# Reading an Antibody Interface on a Clostridium Single-Stranded DNA-Binding Protein

The surface covered here mixes three kinds of ground: a flexible loop with charged and polar side chains, a helix edge offering polar backbone, and a greasy patch where aromatic rings lie beside a proline-containing tail. The target is the single-stranded DNA-binding protein from Clostridium, one of a family that coats exposed single strands of DNA. The binder is an antibody Fv, a heavy and a light variable domain.

No laboratory measurement stands behind what follows: structures and outcomes alike are computed predictions.

Target sequence: MNKVYLIGRVTRDLELQHYGTSKRSYIQFTLAVNEYNSATKQDSTNFINVVAFDRKAEILSQYITKGHKLSIQGKIRTGSYFDKNNEKKYTVDIILDDFNFIDNKPNVI

Starting binder, heavy then light: VH: EVKLLESGPGLVAPSESLSITCTISGFSSTSYRVSWIRQPPGKGLEWLGVIYPRGTAWFNSLFKSRLSITRDNSKSQVFLEMDSLQTDDTAMYYCAKIASPGIMDYWGQGTSVTVSS VL: EIVMTQSPKFMSTSIGDRVNITCKATQNIDQFLTWYQQKPGQSPQALIFLASQRYTGVPARFTGSGSGTDFTLTINNVKSEDLADYFCLQNVTIENTFGSGTKLEIK

Folding the sequences together gives this model.
């Protein structure tokens, strides 16, 4: 089983992107997820990378703006790549399966 | 007060190009999306495309080969360009600001474009 | 492509009446439907978003309902200022689609 549930705020406005040469569309965005750490008695923020595809990406890119609170469910995807210095870098993304709006107010400005 | 104003050529000959400027005022942010819509005389609304704050644009597939949408955030302007106009491109052309959740909440008054030989 | 079909195309009604305007989608669009009003000689104005939520300043006599493929805009107690064209819009896809339109006239 590979399942993740998150509630957080979108850190920037979303822009819909083309995926390759296909009709597929996608977005990548970061959720700011706040947690209270009972051991340190401090708030902390985790910045979680999320990828959505196709219909869900198109909806999100039209309905979500920076600061909007979003509930998501998805699965963890790990990966790696070599940067321009030929150093191996590791990535963790959430592949979005579903979402719910928490805030529905129109954007003021 | 948020305000959008379209400025276009009015009359265009067939096969020529159209260029319309949408000027947006009344707020300091440039983090908004803008849609373009047209309305032929006595007919319904036709969605043409949208541009995001960073310049990514998406188009109605019927017009995709003829349309260009760009923006200059320093001037709060968005530009619509359409090539190879024909008489059935005669319409009122609108720009509209998009608010969350996906609402075109402020529209310009429109600019009339007539394509006539 | 998602096609949005409105019914009726044309409606004549009397002040005080209740009017229903329907919008049908060729595919499921969940609740991602917006209604616009265009009075004669004016630009369109938003009425309803997310199928059922009134935009700021819209009178309570305008209500939206439906989900999936079938949607209704209801105007209760029609007033003379409601003379307009009415359009639905789907924005489930990035390529938005307006409905065919409904012209409302007041007798």
């Amino acid at each position: 089983m590979n399942k993740v549930y998150l509630i957080g705020r979108v850190t920037r406005d979303l822009e819909l992107q083309h995926y390759g040469t296909s009709k597929r569309s996608y977005i990548q965005f970061t959720l700011a997820v706040n947690e209270y750490n009972s051991a340190t008695k401090q708030d902390s923020t985790n910045f979680i990378n999320v990828v959505a595809f196709d219909r869900k990406a198109e909806i999100l890119s039209q309905y979500i703006t920076k600061g909007h609170k979003l509930s998501i469910q998805g699965k963890i995807r790990t990966g790696s790549y070599f940067d321009k210095n030929n150093e191996k870098k590791y990535t963790v993304d959430i592949i979005l399966d579903d979402f719910n709006f928490i805030d529905n107010k129109p954007n003021v400005i | 007060e948020v305000k959008l104003l379209e400025s276009g050529p009015g009359l265009v000959a067939p096969s020529e190009s159209l260029s319309i400027t949408c000027t947006i005022s009344g707020f300091s942010s440039t983090s908004y999306r803008v849609s373009w819509i047209r309305q032929p005389p006595g007919k319904g609304l036709e969605w043409l495309g949208v541009i995001y704050p960073r310049g990514t644009a998406w188009f109605n597939s019927l017009f995709k080969s003829r349309l260009s949408i760009t923006r200059d955030n320093s001037k709060s302007q968005v530009f619509l360009e359409m090539d190879s106009l024909q008489t059935d491109d005669t319409a009122m052309y609108y720009c509209a600001k998009i608010a969350s959740p996906g609402i075109m909440d402020y529209w310009g008054q429109g600019t009339s474009v007539t394509v006539s030989s | 492509e998602i096609v949005m079909t409105q019914s009726p195309k044309f409606m004549s009604t009397s002040i005080g009446d209740r009017v229903n305007i329907t919008c049908k989608a060729t595919q499921n669009i969940d609740q991602f439907l917006t209604w616009y009003q265009q009075k004669p000689g004016q630009s369109p104005q938003a009425l309803i978003f997310l199928a059922s939520q009134r935009y700021t300043g819209v009178p309570a006599r305008f209500t939206g309902s439906g989900s999936g493929t079938d949607f209704t805009l209801t105007i209760n107690n029609v007033k003379s200022e409601d003379l307009a064209d009415y359009f639905c819009l789907q924005n489930v896809t990035i390529e938005n689609t307006f409905g065919s339109g409904t012209k409302l006239e007041i007798k």

Residues are numbered sequentially along each chain. In the starting model, the heavy chain's second loop covers the target's Leu14 to His18 stretch, with heavy Arg54 forming a salt bridge to target Glu15 and heavy Trp58 packing on Leu16, Gln17 and His18. The heavy third loop meets target Tyr63 and Pro106. The light chain covers the helix around Arg55 to Gln62 and shares Tyr63 with the heavy chain. Each round tests one mutation on the running best, which at first is the starting design.

## 1. Heavy Ser100Gln

The heavy Ser100Gln variant binds the target about equally, probably, so the running best stays as it is. Position 100 lies in the third heavy loop. Serine's side chain hydrogen-bonds to the backbone of target Tyr63; glutamine loses that bond and packs on target Pro106 instead. The new contact may simply offset the lost one.

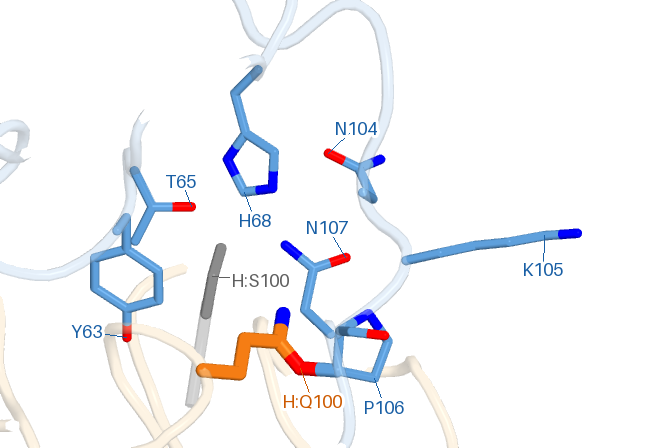
Heavy Ser100Gln near target Tyr63, Pro106 and Asn107, with the old side chain in gray, the new one in orange and the target's residues in blue. Throughout, dashed lines are the polar contacts of just the one model drawn; the text counts only contacts that most of the models share.

## 2. Light Leu33Ser

Probably, light Leu33Ser leaves the binder binding the target just as tightly, and the running best is unchanged. This residue of the first light loop sits at the margin of the interface, only grazing target Tyr63. Serine is smaller and polar, yet the contact is just as faint. With so little touching the target, a change of polarity probably has little to act on.

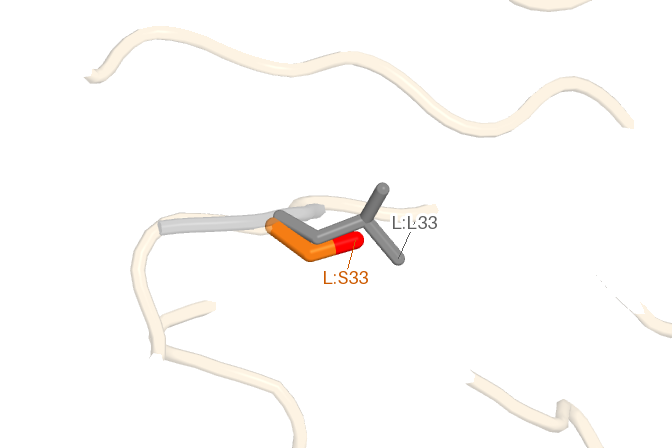
Light Leu33Ser, with no target residue close enough to be drawn.

## 3. Light Leu33Ile

Our calculations indicate that light Leu33Ile is neutral toward complex formation with the target; leucine stays in the running best. Isoleucine has the same size and greasy character as leucine, only branched differently, and its contact with target Tyr63 is equally slight. The likely reason for the neutral result is that this side chain does little at the interface.

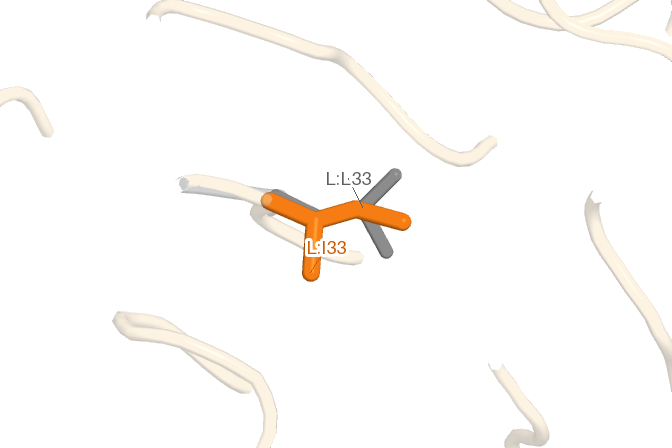
Light Leu33Ile, with no target residue close enough to be drawn.

## 4. Heavy Tyr52Phe

The heavy Tyr52Phe variant binds the target better, probably, and becomes the running best. In the second heavy loop, tyrosine packs on target Leu14, Glu15, Leu16 and Ser61 and hydrogen-bonds to Ser61. Phenylalanine differs only by lacking the hydroxyl. It gives up that bond and the Leu14 contact but still packs on Glu15, Leu16 and Ser61. The contact list alone would not foretell a gain; one inference is that the hydroxyl costs more to strip of water than its single bond repays.

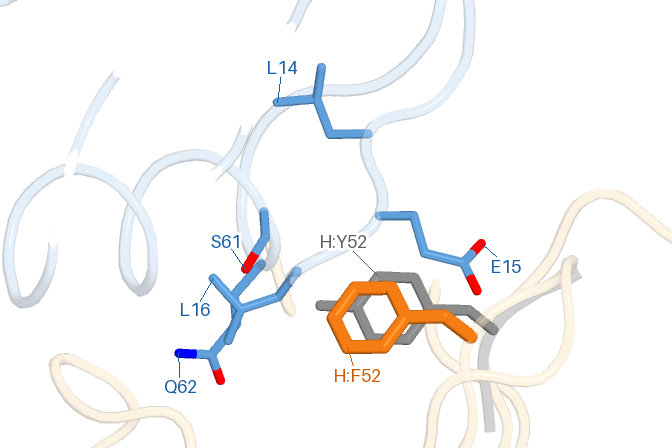
Heavy Tyr52Phe beside target Leu14, Glu15, Leu16 and Ser61.

## 5. Light Phe32Val

Probably, light Phe32Val leaves the binder binding the target far less tightly, so phenylalanine is kept. From the first light loop, the phenylalanine ring packs on target Ile59, Tyr63 and Phe101, the heart of the greasy patch. Valine reaches only Tyr63. Nearby, light Asp30 also loses its salt bridge with target Arg55. Valine is greasy too, so the trouble is plausibly its smaller size and missing ring.

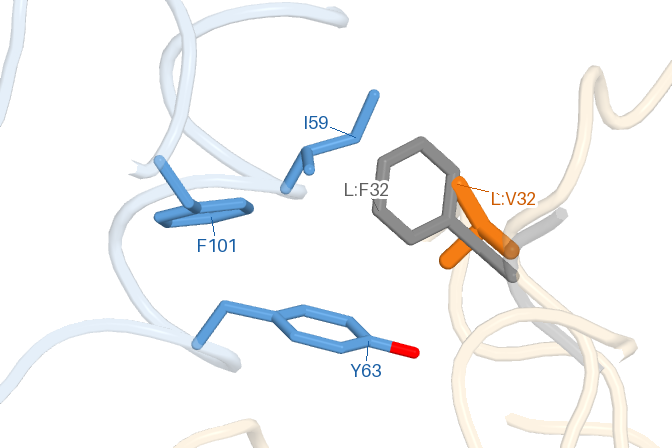
Light Phe32Val facing target Ile59, Tyr63 and Phe101.

## 6. Heavy Thr56Tyr

Our calculations indicate that heavy Thr56Tyr strongly disfavors complex formation with the target, and the running best keeps threonine. In the second heavy loop, this small residue does several jobs: its backbone hydrogen-bonds to target Glu15, while its side chain bonds to Glu15 and Gln17 and packs on Glu15. The model cannot place the tyrosine reliably, so its contacts cannot be read. Tyrosine also carries a hydroxyl, which suggests that its bulk is the problem.

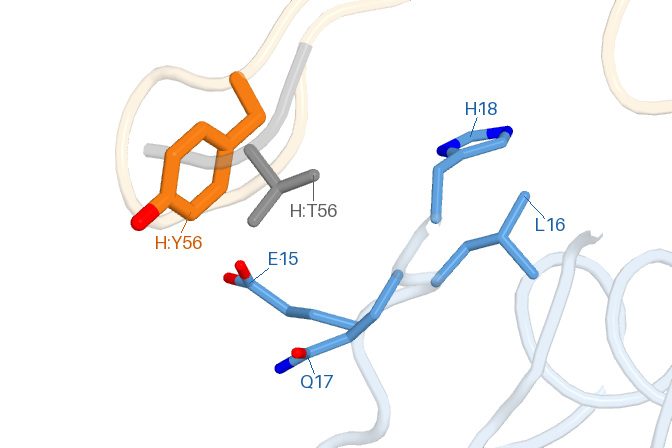
Heavy Thr56Tyr near target Glu15, Leu16, Gln17 and His18.

## 7. Light Leu33Trp

The light Leu33Trp variant binds the target about equally, probably, and the running best does not change. Even the largest natural side chain makes only a glancing approach to target Tyr63 from here. Elsewhere, heavy Phe27 now packs on target Ile109, a contact with no evident link to the mutation and no visible benefit. Serine, isoleucine and tryptophan all give the same result, consistent with a position that matters little to binding.

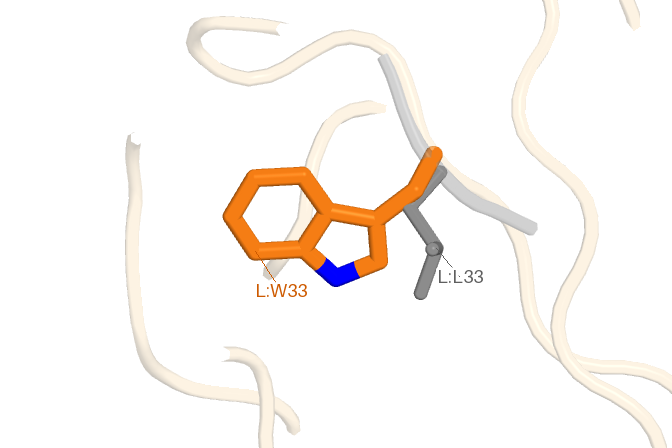
Light Leu33Trp, with no target residue close enough to be drawn.

## 8. Light Phe49Tyr

Probably, light Phe49Tyr leaves the binder binding the target just as tightly; phenylalanine remains in the running best. Position 49 is in the light framework, just before the second loop, and its ring packs on target Pro106. Tyrosine keeps the ring and the same contact, adding a hydroxyl with no new bond recorded. The retained aromatic packing probably explains the even result.

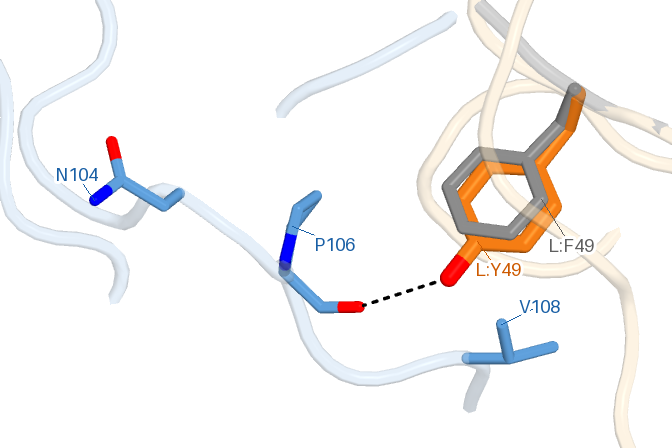
Light Phe49Tyr against target Asn104, Pro106 and Val108.

## 9. Heavy Ala57Val

Our calculations indicate that heavy Ala57Val is neutral toward complex formation with the target, so alanine stays. This second-loop residue lies between two busy neighbors, Thr56 and Trp58, but itself only brushes target His18. With valine, the residue's backbone gains a hydrogen bond to His18. The bond does not come from the new side chain, and the contacts do not explain why it brings no predicted gain.

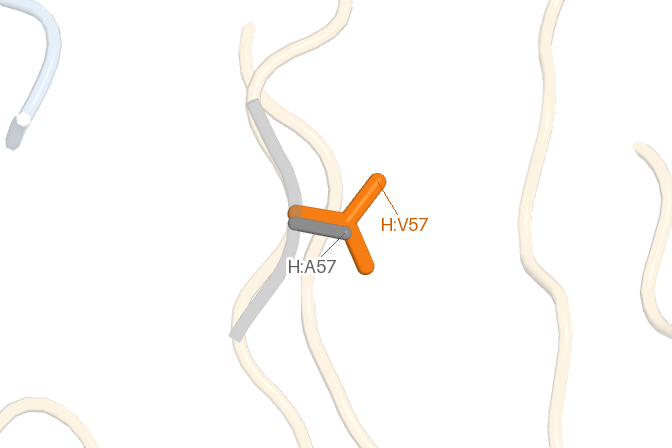
Heavy Ala57Val, with no target residue close enough to be drawn.

## 10. Heavy Gly55Gln

The heavy Gly55Gln variant binds the target about equally, probably, and glycine is retained. At this position in the second heavy loop, glycine's backbone hydrogen-bonds to target Glu15. Glutamine loses that bond and makes only a faint contact with the same residue, despite its longer, polar side chain. Heavy Arg54 and Thr56 also engage Glu15, which may be why the loss goes unpunished.

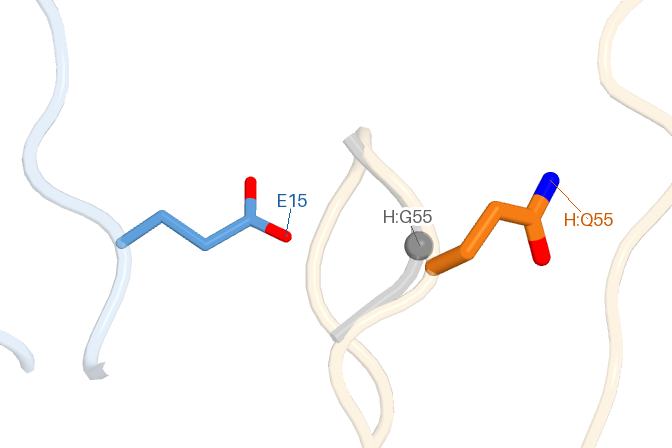
Heavy Gly55Gln beside target Glu15.

## 11. Light Phe49Met

Probably, light Phe49Met leaves the binder binding the target less tightly, and the running best keeps phenylalanine. The ring's packing on target Pro106 disappears, and methionine settles into no lasting contact of its own. Methionine is greasy and fairly large, but flexible and not aromatic. Since tyrosine holds its ground here, the likely requirement is a flat ring against the proline.

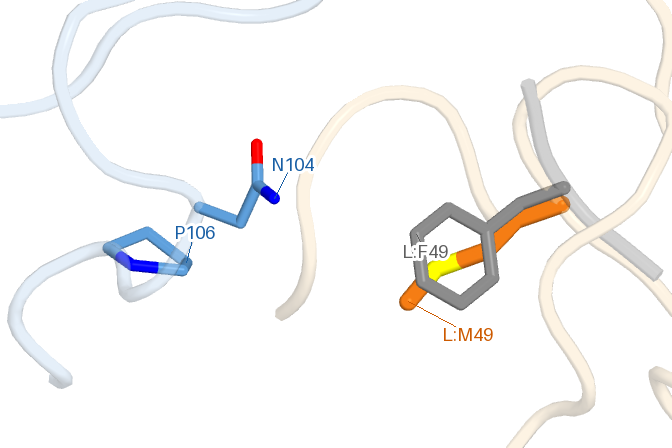
Light Phe49Met near target Asn104 and Pro106.

## 12. Light Ile29Met

Our calculations indicate that light Ile29Met is neutral toward complex formation with the target; the running best stands. This first-loop residue sits between light Asn28 and Asp30, close to target Arg55 but scarcely in contact with it. Methionine, longer and equally uncharged, does no more. Neither side chain offers arginine a charge partner, which may be why the exchange makes little difference.

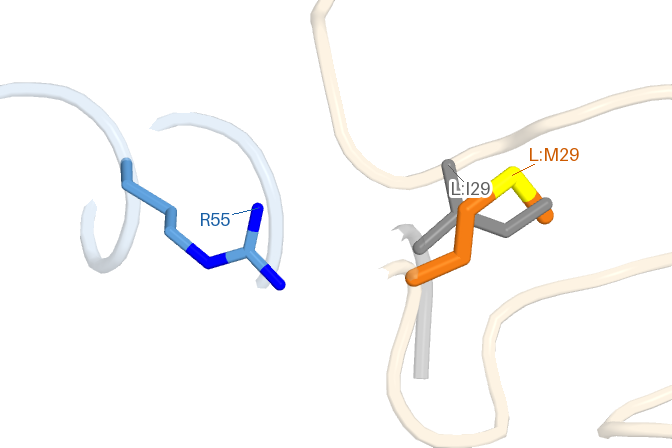
Light Ile29Met near target Arg55.

## 13. Light Leu50Phe

The light Leu50Phe variant binds the target about equally, probably, so leucine stays in the running best. In the second light loop, leucine packs on target Tyr63. Phenylalanine keeps that contact and adds one with target Phe101, as its larger ring would allow. The contacts do not explain why the extra packing fails to help; a longer contact list is not by itself a better interface.

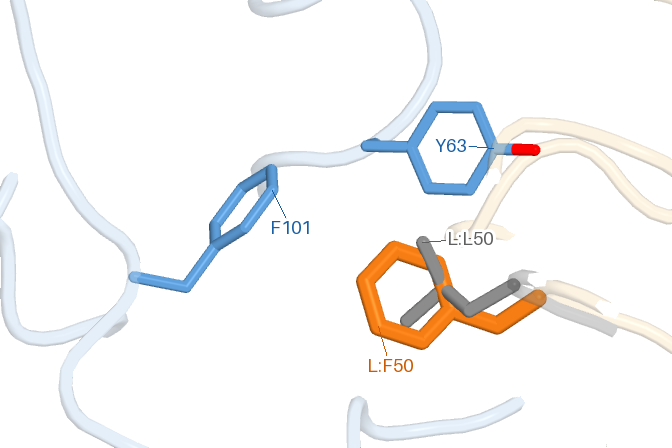
Light Leu50Phe beside target Tyr63 and Phe101.

## 14. Heavy Pro101Met

Probably, heavy Pro101Met leaves the binder binding the target more tightly, and it joins Phe52 in the running best. In the third heavy loop, proline packs on target Tyr63 and Pro106. Methionine keeps both, adds Asn104, and gains a backbone-to-backbone hydrogen bond with Tyr63. Around it, heavy Ser100 trades its bond to the Tyr63 backbone for one to the Asn107 backbone, heavy Ile103 packs on Pro106, and light Leu50 packs on Phe101. Methionine's longer, flexible side chain plausibly suits this greasy patch, though the wider rearrangement may matter as much.

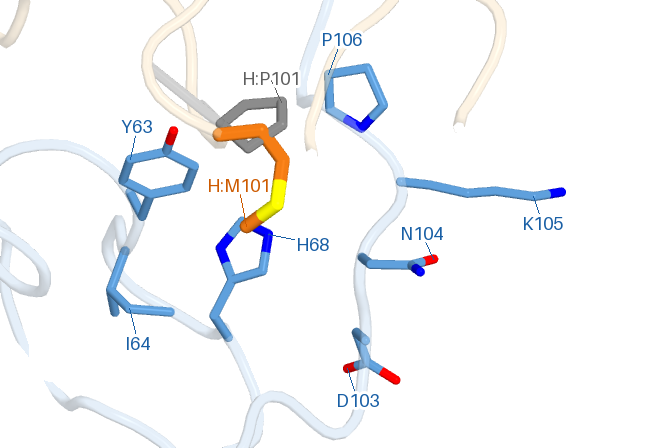
Heavy Pro101Met among target Tyr63, Asn104 and Pro106.

## 15. Heavy Phe52Pro

Our calculations indicate that heavy Phe52Pro disfavors complex formation with the target, so Phe52 is kept. The ring's packing on target Glu15, Leu16 and Ser61 vanishes, and proline finds no stable contact. Neighboring heavy Arg54 loses its backbone hydrogen bond to Glu15 and its packing there, and no longer sits near the like-charged Arg12. Proline is small and rigid, so it probably can neither replace the ring nor leave the loop undisturbed.

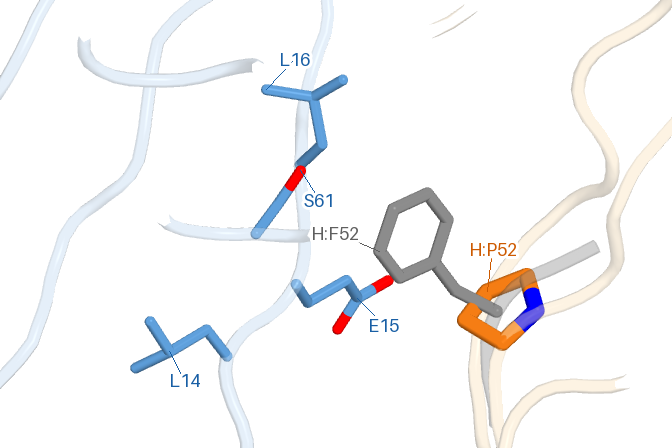
Heavy Phe52Pro near target Leu14, Glu15, Leu16 and Ser61.

## The design that emerges

The overall best carries two mutations, heavy Tyr52Phe and heavy Pro101Met, and is predicted to bind far better than the starting design.

Final binder, heavy then light: VH: EVKLLESGPGLVAPSESLSITCTISGFSSTSYRVSWIRQPPGKGLEWLGVIFPRGTAWFNSLFKSRLSITRDNSKSQVFLEMDSLQTDDTAMYYCAKIASMGIMDYWGQGTSVTVSS VL: EIVMTQSPKFMSTSIGDRVNITCKATQNIDQFLTWYQQKPGQSPQALIFLASQRYTGVPARFTGSGSGTDFTLTINNVKSEDLADYFCLQNVTIENTFGSGTKLEIK

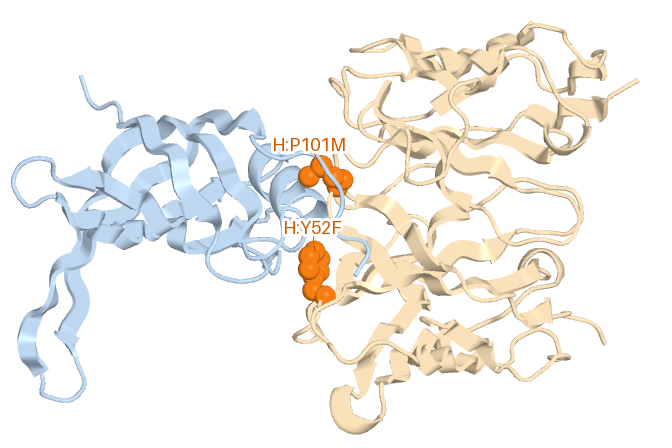
The whole final complex, with the target in pale blue, the binder in pale orange, and the side chains that differ from the start, heavy Phe52 and Met101, as orange spheres.

## What this target wants from a binder

The predictions favor a binder that treats the surface as distinct regions. Against target Glu15 and Leu16, they favor an aromatic ring without a hydroxyl at heavy 52, and the small, hydroxyl-bearing threonine at heavy 56. Proline at the first position and tyrosine at the second are best avoided. Heavy Arg54 supplies the charge that answers Glu15, though no round replaces it.

Around target Tyr63, Phe101 and Pro106, greasy contact is favored. Light 32 wants its large aromatic ring rather than valine. Light 49 accepts phenylalanine or tyrosine but not methionine. At heavy 101, methionine is preferred to proline, although the neighboring contacts that shift with it blur the reason.

Other positions are tolerant of the changes tried: light 29, 33 and 50, and heavy 55, 57 and 100. They are places to adjust other properties, not obvious sources of tighter predicted binding. Two cautions carry over to other designs: a hydrogen bond can be lost without predicted harm, and an added contact can bring no predicted gain.